Substitutions in a nanobody against a Fulvivirga SnoaL-like domain-containing protein

The target, a SnoaL-like domain-containing protein from Fulvivirga: MSYLEKEKELQTMVNTGQLMDAFEKFYAEDVVLVEPSGDKFVGKEEARKHEIEFLGKVEAFHSAGITKITSNEEEATTCAEVWMEVTFKGMDAPMKLEQVAVKQWEGDQVKHERFYFNA

The starting nanobody, numbered sequentially along its chain: QVQLQESGGGLVQAGGSLRLSCAASGRTRGIYPMGWFRQAPGTEREFVAAIKVSGGSTYYADSVKGRFTISIDKAKNTVYLQMNSLKPEDTAVYYCAALDLYAPPDDALYWGQGTQVTVSS

Here is the predicted structure of the unmutated complex.
């Protein structure tokens, strides 16, 4: 029931190729996603479209993992340093995507997520 | 729209070196990887090398590892391919490519016009 345990469950689903299932299970209808560029996707419908568009660029999912994971349980905040190895359509090269995701939780649902990468 | 302009191709003797450049312009904010592909006459286009724009991580086809180096000048939005120890089988048109992670899938991949590299014996 801890936020750390919720984050681990979410990341395990992502790491086993269940990205959209994790998204539908854990993200609030009024979630806000913030990309490293500063672009925001407000609401689950816009966030879903963004996730589907990302998956539409992927030819193959190879592997994923967690490097670091932590939480502030009192503030309902989780941070995960994660990676994913994919081949994008038309690029024909496996590439490792690395990022930090900072989530604000409310109950069992993610209300805000901001991504960081020094890409 | 993103525009990619290659330069630096030419004729070189086997064992020689060339440096290719690819300058990106336009809406480059969402460009995550850039890379190089090549196509010899009668073959399919093949991957050569790629680099993450911000992080600098590099990826190489096995056929060029140890001989080619990809790099980036973030200030100029320019990716370079340093090609050393060139072989006749490296002869091809080299294309720069970029992927925009924020574009719809059908509009995400951009190509340059290509630059010819010819390696003579």

All structures and binding outcomes here are computed predictions, and none has been measured in the laboratory.

1. Q: In CDR2, binder Y59 rests against target M95 and hydrogen-bonds to the target's K96 backbone. Is the Y59L variant predicted to bind more strongly or more weakly than the starting design? A: Far more weakly, so the start remains the working design. The model cannot place this variant reliably. Leucine may be too short to replace tyrosine here, and it has no polar tip.

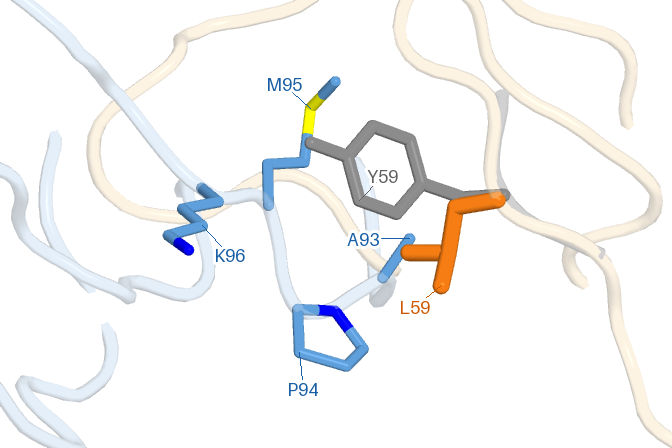
Y59L laid onto the earlier design's pose near target A93, P94, M95 and K96, with the old side chain gray, the new one orange and target residues blue. Throughout, dashed lines are the polar contacts of just the one model drawn; only those that persist from model to model count as bonds in the text.

2. Q: In CDR1, binder Y32 lies against target L97 and A119. How does Y32I look for predicted binding? A: Promising: binding improves, and this becomes the working design. Isoleucine only grazes target L97, F117 and A119, so added contact does not explain the gain. A smaller side chain may let its neighbors settle better.

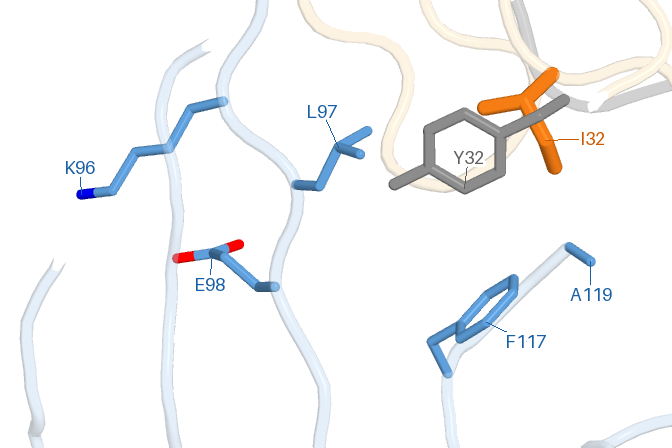
Y32I with target L97, F117 and A119.

3. Q: Binder K52, in CDR2, hydrogen-bonds to the backbone of target K96. Is any binding penalty predicted from K52L? A: None; it is a large bonus and is carried forward. Leucine trades the bond for contact with target M95 and L97, while binder S54 reaches target F117 and binder K74 reaches target A119. This greasy patch probably suits leucine better than a positive charge.

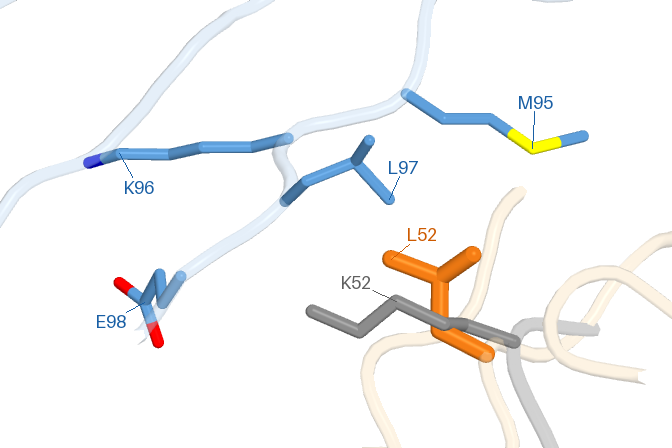
K52L with target M95, K96 and L97.

4. Q: Binder P33, in CDR1, sits against target F88 and M95. Does the modelled P33Q variant hold the target more tightly? A: Seemingly not; its grip loosens, and proline stays. Glutamine touches target M91 and M95 instead, and binder Y59 loses its hold on target M95 and K96. In this setting the longer side chain may disturb CDR2.

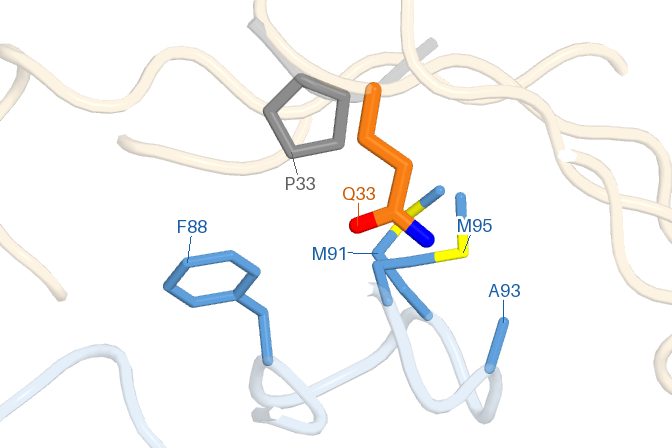
P33Q with target F88, M91 and M95.

5. Q: Binder R29 touches target S37 and forms a salt bridge with target D39. In CDR3, binder D100 brushes target K57, and binder Y102 lies against target E35 and S37. Should R29K/D100Y/Y102R go into the affinity-maturation round? A: No; it is predicted to undermine binding severely. No dependable binding arrangement emerges, and the blame cannot be assigned to any single substitution.

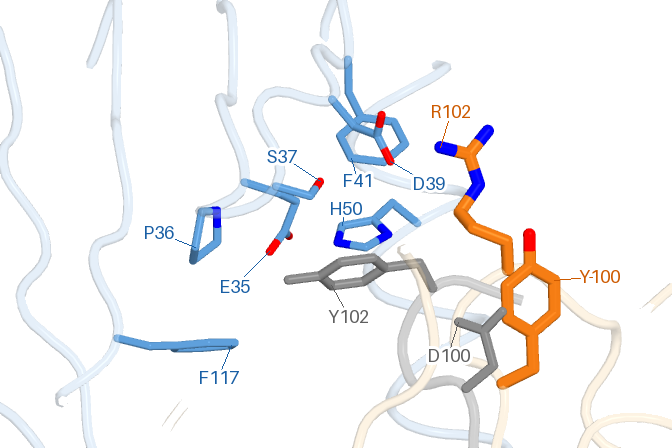
Y102R and D100Y with target E35, S37 and D39.

6. Q: Binder Y59 still meets target M95 and the K96 backbone. Does Y59K raise, lower or preserve predicted binding? A: It preserves it, and the working design is unchanged. Lysine lies along target A93, P94 and M95 without the hydrogen bond. That bond therefore looks dispensable, and reach may be what leucine lacked.

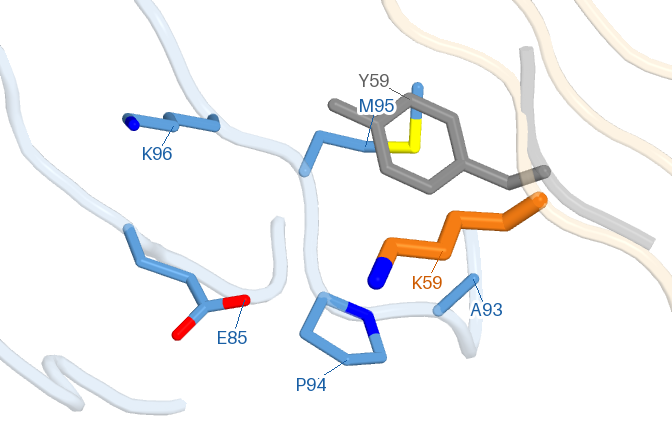
Y59K with target A93, P94, M95 and K96.

7. Q: Binder L52 contacts target M95 and L97, binder Y102 target E35 and S37, and binder P104 target E53. Is L52R/Y102F/P104K a stronger or weaker predicted binder than the working design? A: Much weaker, and it is dropped. Arginine bonds to the target's K96 backbone and E98, phenylalanine adds target F117, and lysine only skims target E53 and K57. Restoring a positive charge at 52 may undo the earlier gain, though its effect is not isolated.

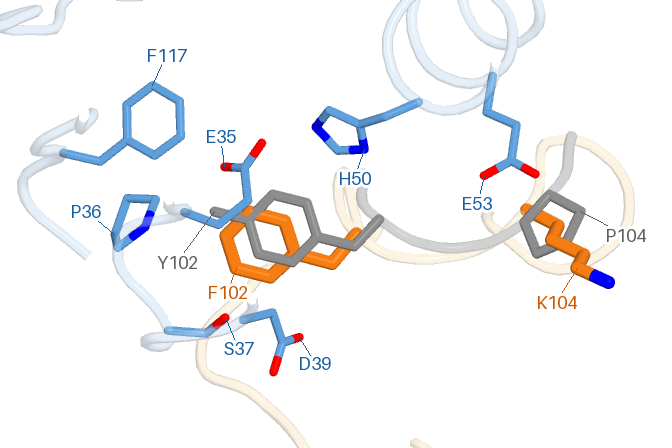
Y102F and P104K with target E35, S37, E53 and F117.

8. Q: In CDR3, binder L99 nestles against target F88 and M91. How does L99Y look in the binding prediction? A: Poor; binding deteriorates sharply, so leucine stays. Tyrosine keeps both partners and adds a hydrogen bond to the target's K57 backbone, while binder P104 loses target E53. These contacts do not readily explain so large a drop.

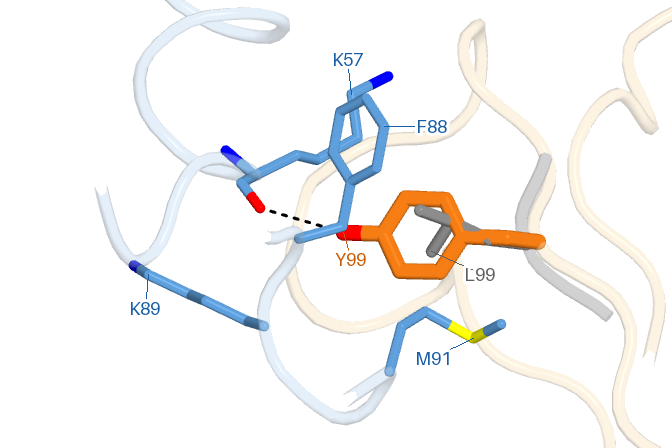
L99Y with target K57, F88 and M91.

9. Q: Binder P105, in CDR3, leans on the target helix at E53, G56 and K57. Any predicted penalty from P105A? A: None, and no bonus either, so proline stays. Alanine keeps target G56, and its backbone hydrogen-bonds to target E53. The backbone NH that proline lacks may offset the lost ring contact.

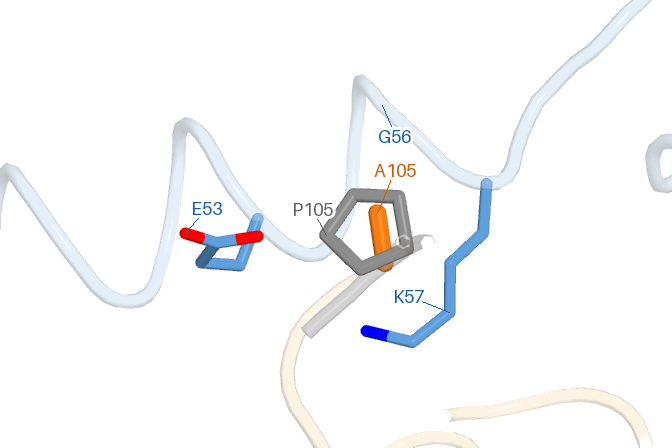
P105A with target E53, G56 and K57.

10. Q: Binder L101, in CDR3, touches target F88, and its backbone hydrogen-bonds to target K57. Is the L101R variant expected to hold on more tightly? A: Seemingly not; its grip stays similar, and it is not adopted. The backbone bond survives, arginine moves to target F117, and binder I32 takes up target F88. That exchange may explain the tolerance.

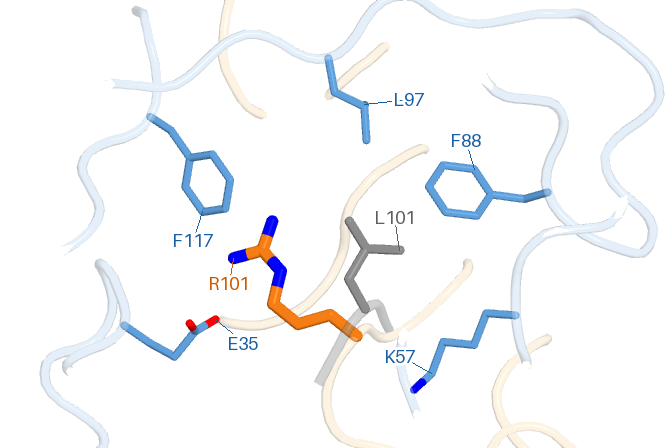
L101R with target K57, F88 and F117.

11. Q: Binder P33 remains against target F88 and M95. Should P33M go forward for affinity maturation? A: No; it seems to undermine predicted binding badly. Methionine adds target M91, but binder L52 loses target M95. As with glutamine, a longer residue here may crowd CDR2.

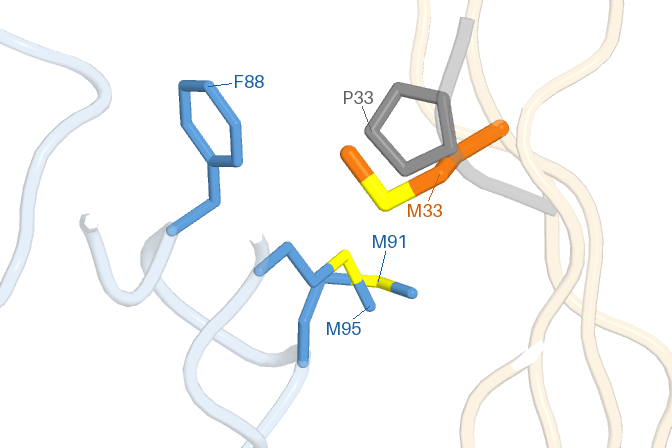
P33M with target F88, M91 and M95.

12. Q: Binder R29, in CDR1, touches target S37 and pairs with target D39. Does R29Y raise, lower or preserve computed binding? A: It lowers it, so arginine stays. Tyrosine keeps target S37 and hydrogen-bonds to target D39. In this design, a neutral hydroxyl is probably a poorer partner for that acid than a positive charge.

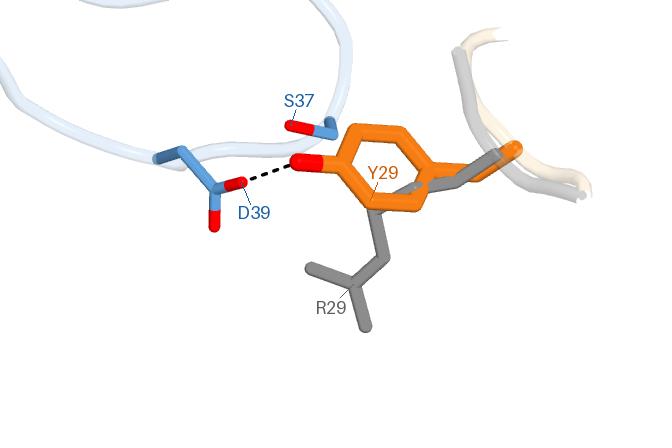
R29Y with target S37 and D39.

13. Q: Binder L99 still contacts target F88 and M91. Is L99W predicted to be stronger or weaker than the working design? A: Neither, about on par, and leucine is retained. Tryptophan keeps both partners, adds target F54 and K57, and bonds to the K57 backbone, though other binder contacts slip. Bulk alone thus seems not to explain tyrosine's result.

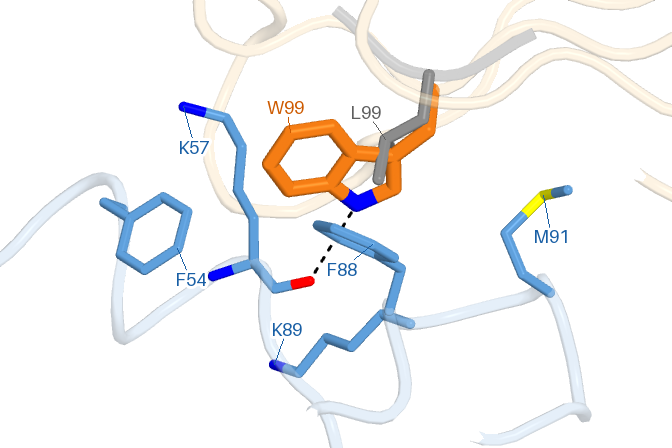
L99W with target F54, K57, F88 and M91.

14. Q: In CDR2, binder A50 grazes target M95, and binder L52 meets target M95 and L97. In CDR3, binder L109 touches target G90. How does A50R/L52M/L109R look for modelled binding? A: Poor; binding falls steeply, and the variant is discarded. R50 and R109 bond to the backbones of target P94 and K89, respectively, while M52 touches target M95 and A119. Added positive charge near target K89 and K96 may be costly, but the three effects cannot be separated.

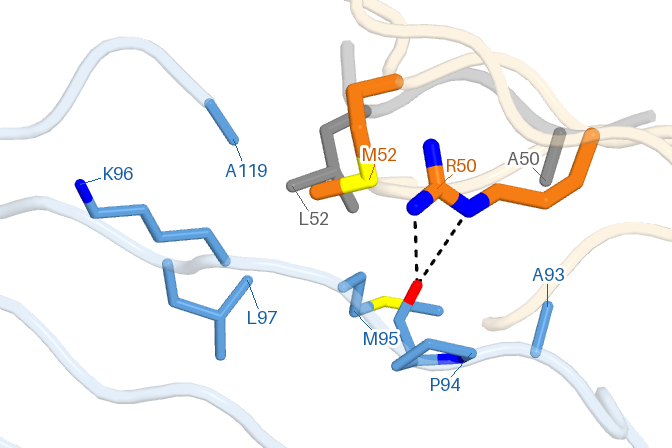
L52M and A50R with target P94, M95, L97 and A119.

15. Q: Binder I32 now touches target F117, binder L52 target M95 and L97, and binder L109 target G90. Any predicted penalty from I32Y/L52M/L109A? A: Yes, a heavy one, and none is kept. The model finds no convincing placement. Tyrosine's return at 32 is a suspect, though the other substitutions could contribute.

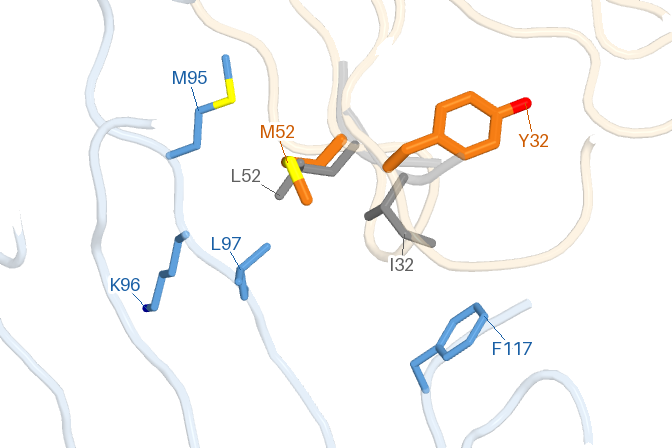
L52M and I32Y with target M95, L97 and F117.

16. Q: Binder I32 contacts target F117, binder G55 in CDR2 bonds backbone to backbone with target N118, and binder Y59 meets target M95 and K96. Does I32L/G55Y/Y59F grip more tightly in the model? A: Seemingly not; its grip loosens greatly, and it is set aside. L32 merely brushes target L97, Y55 spreads over target L97, E98 and F117, and F59 keeps only target M95. Losing glycine may strain the loop, but that is untested alone.

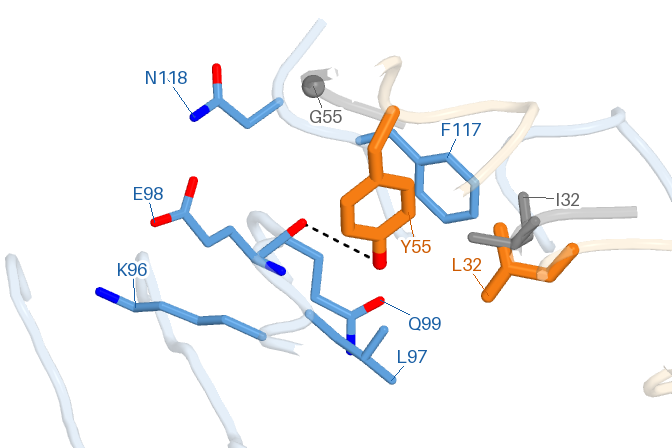
G55Y and I32L with target L97, E98, F117 and N118.

17. Q: Binder P33, L52 and Y59 all touch target M95, and respectively target F88, L97 and the K96 backbone. Should P33Q/L52E/Y59K go into the maturation round? A: Yes; it seems to boost predicted binding and becomes the working design. Q33 touches target M91 and M95 and bonds to the A93 backbone. E52 touches target M95 and takes over the K96 backbone bond, while K59 rests on target A93. Binder I32 shifts to target F88 and M95, and binder R29 loses its salt bridge. Since P33Q alone hurt and Y59K was neutral, the three may cooperate; L52E is never tested alone.

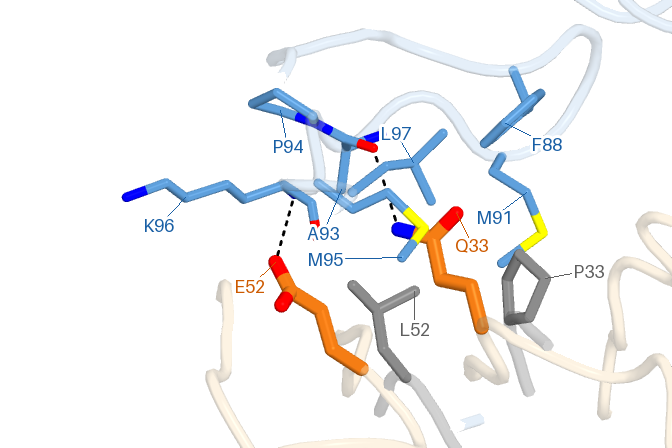
P33Q and L52E with target M91, A93, M95 and K96.

18. Q: Binder R29 now only skims target S37 and A119. Does R29S raise, lower or preserve predicted binding? A: It preserves it, and the working design stands. Serine makes no lasting target contact. With the salt bridge already gone, there is probably little to lose.

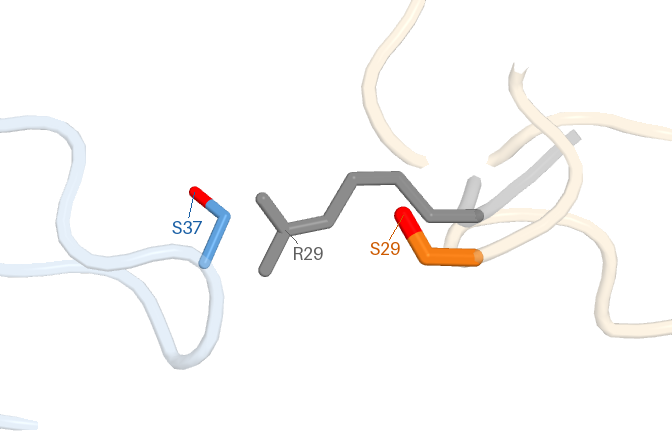
R29S with target S37.

19. Q: Binder I32 sits against target F88 and M95. Is I32Y a stronger or weaker predicted binder than the working design? A: Far weaker, so isoleucine stays. Tyrosine lies against target L97 instead, and binder E52 loses its bond to the target's K96 backbone. The ring probably fits this spot poorly, consistent with variant 2.

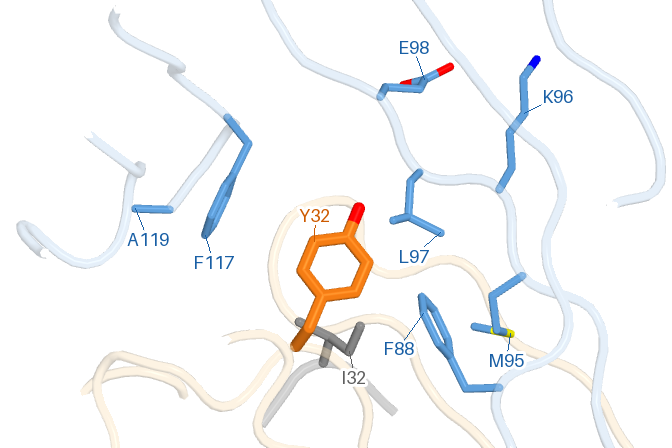
I32Y with target F88, M95, K96 and L97.

The best design overall is variant 17, which carries Y32I/P33Q/K52E/Y59K and is predicted to bind far better than the start, with a confidently modelled interface: QVQLQESGGGLVQAGGSLRLSCAASGRTRGIIQMGWFRQAPGTEREFVAAIEVSGGSTKYADSVKGRFTISIDKAKNTVYLQMNSLKPEDTAVYYCAALDLYAPPDDALYWGQGTQVTVSS

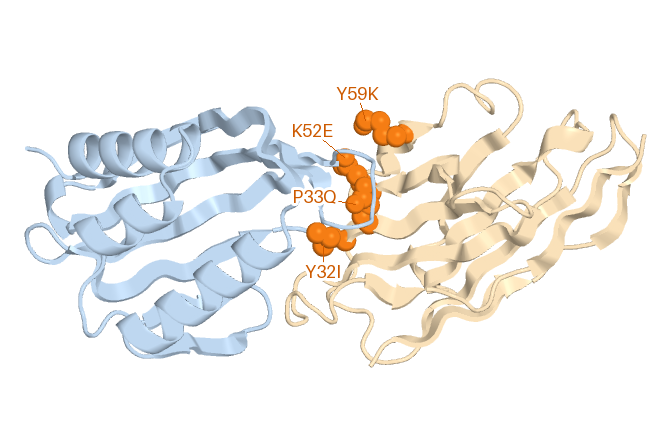
The whole final complex, with the target pale blue, the binder pale orange and side chains that differ from the start as orange spheres.

The predictions favor a binder that covers the target's hydrophobic F88, M91 and M95 and hydrogen-bonds to the nearby backbone. Binder position 32 does better with compact isoleucine than with tyrosine. Leucine or tryptophan serves at 99, and binder F37, F47 and L109 line target residues G90 to A93. Position 52 does well with leucine, or with glutamate alongside Q33 and K59; without those partners, 33 prefers proline. Position 59 accepts a long tyrosine or lysine. CDR3 holds target K57 through the backbones of binder L101 and A103, with some side-chain freedom at 101 and 105. Arginine at 29 seems useful only while it reaches target D39.

The predictions disfavor tyrosine at binder 32 or 99, methionine at 33, leucine at 59 and probably a positive charge at 52. Extra contacts alone are a poor guide, since several variants gain them yet are predicted to bind much more weakly.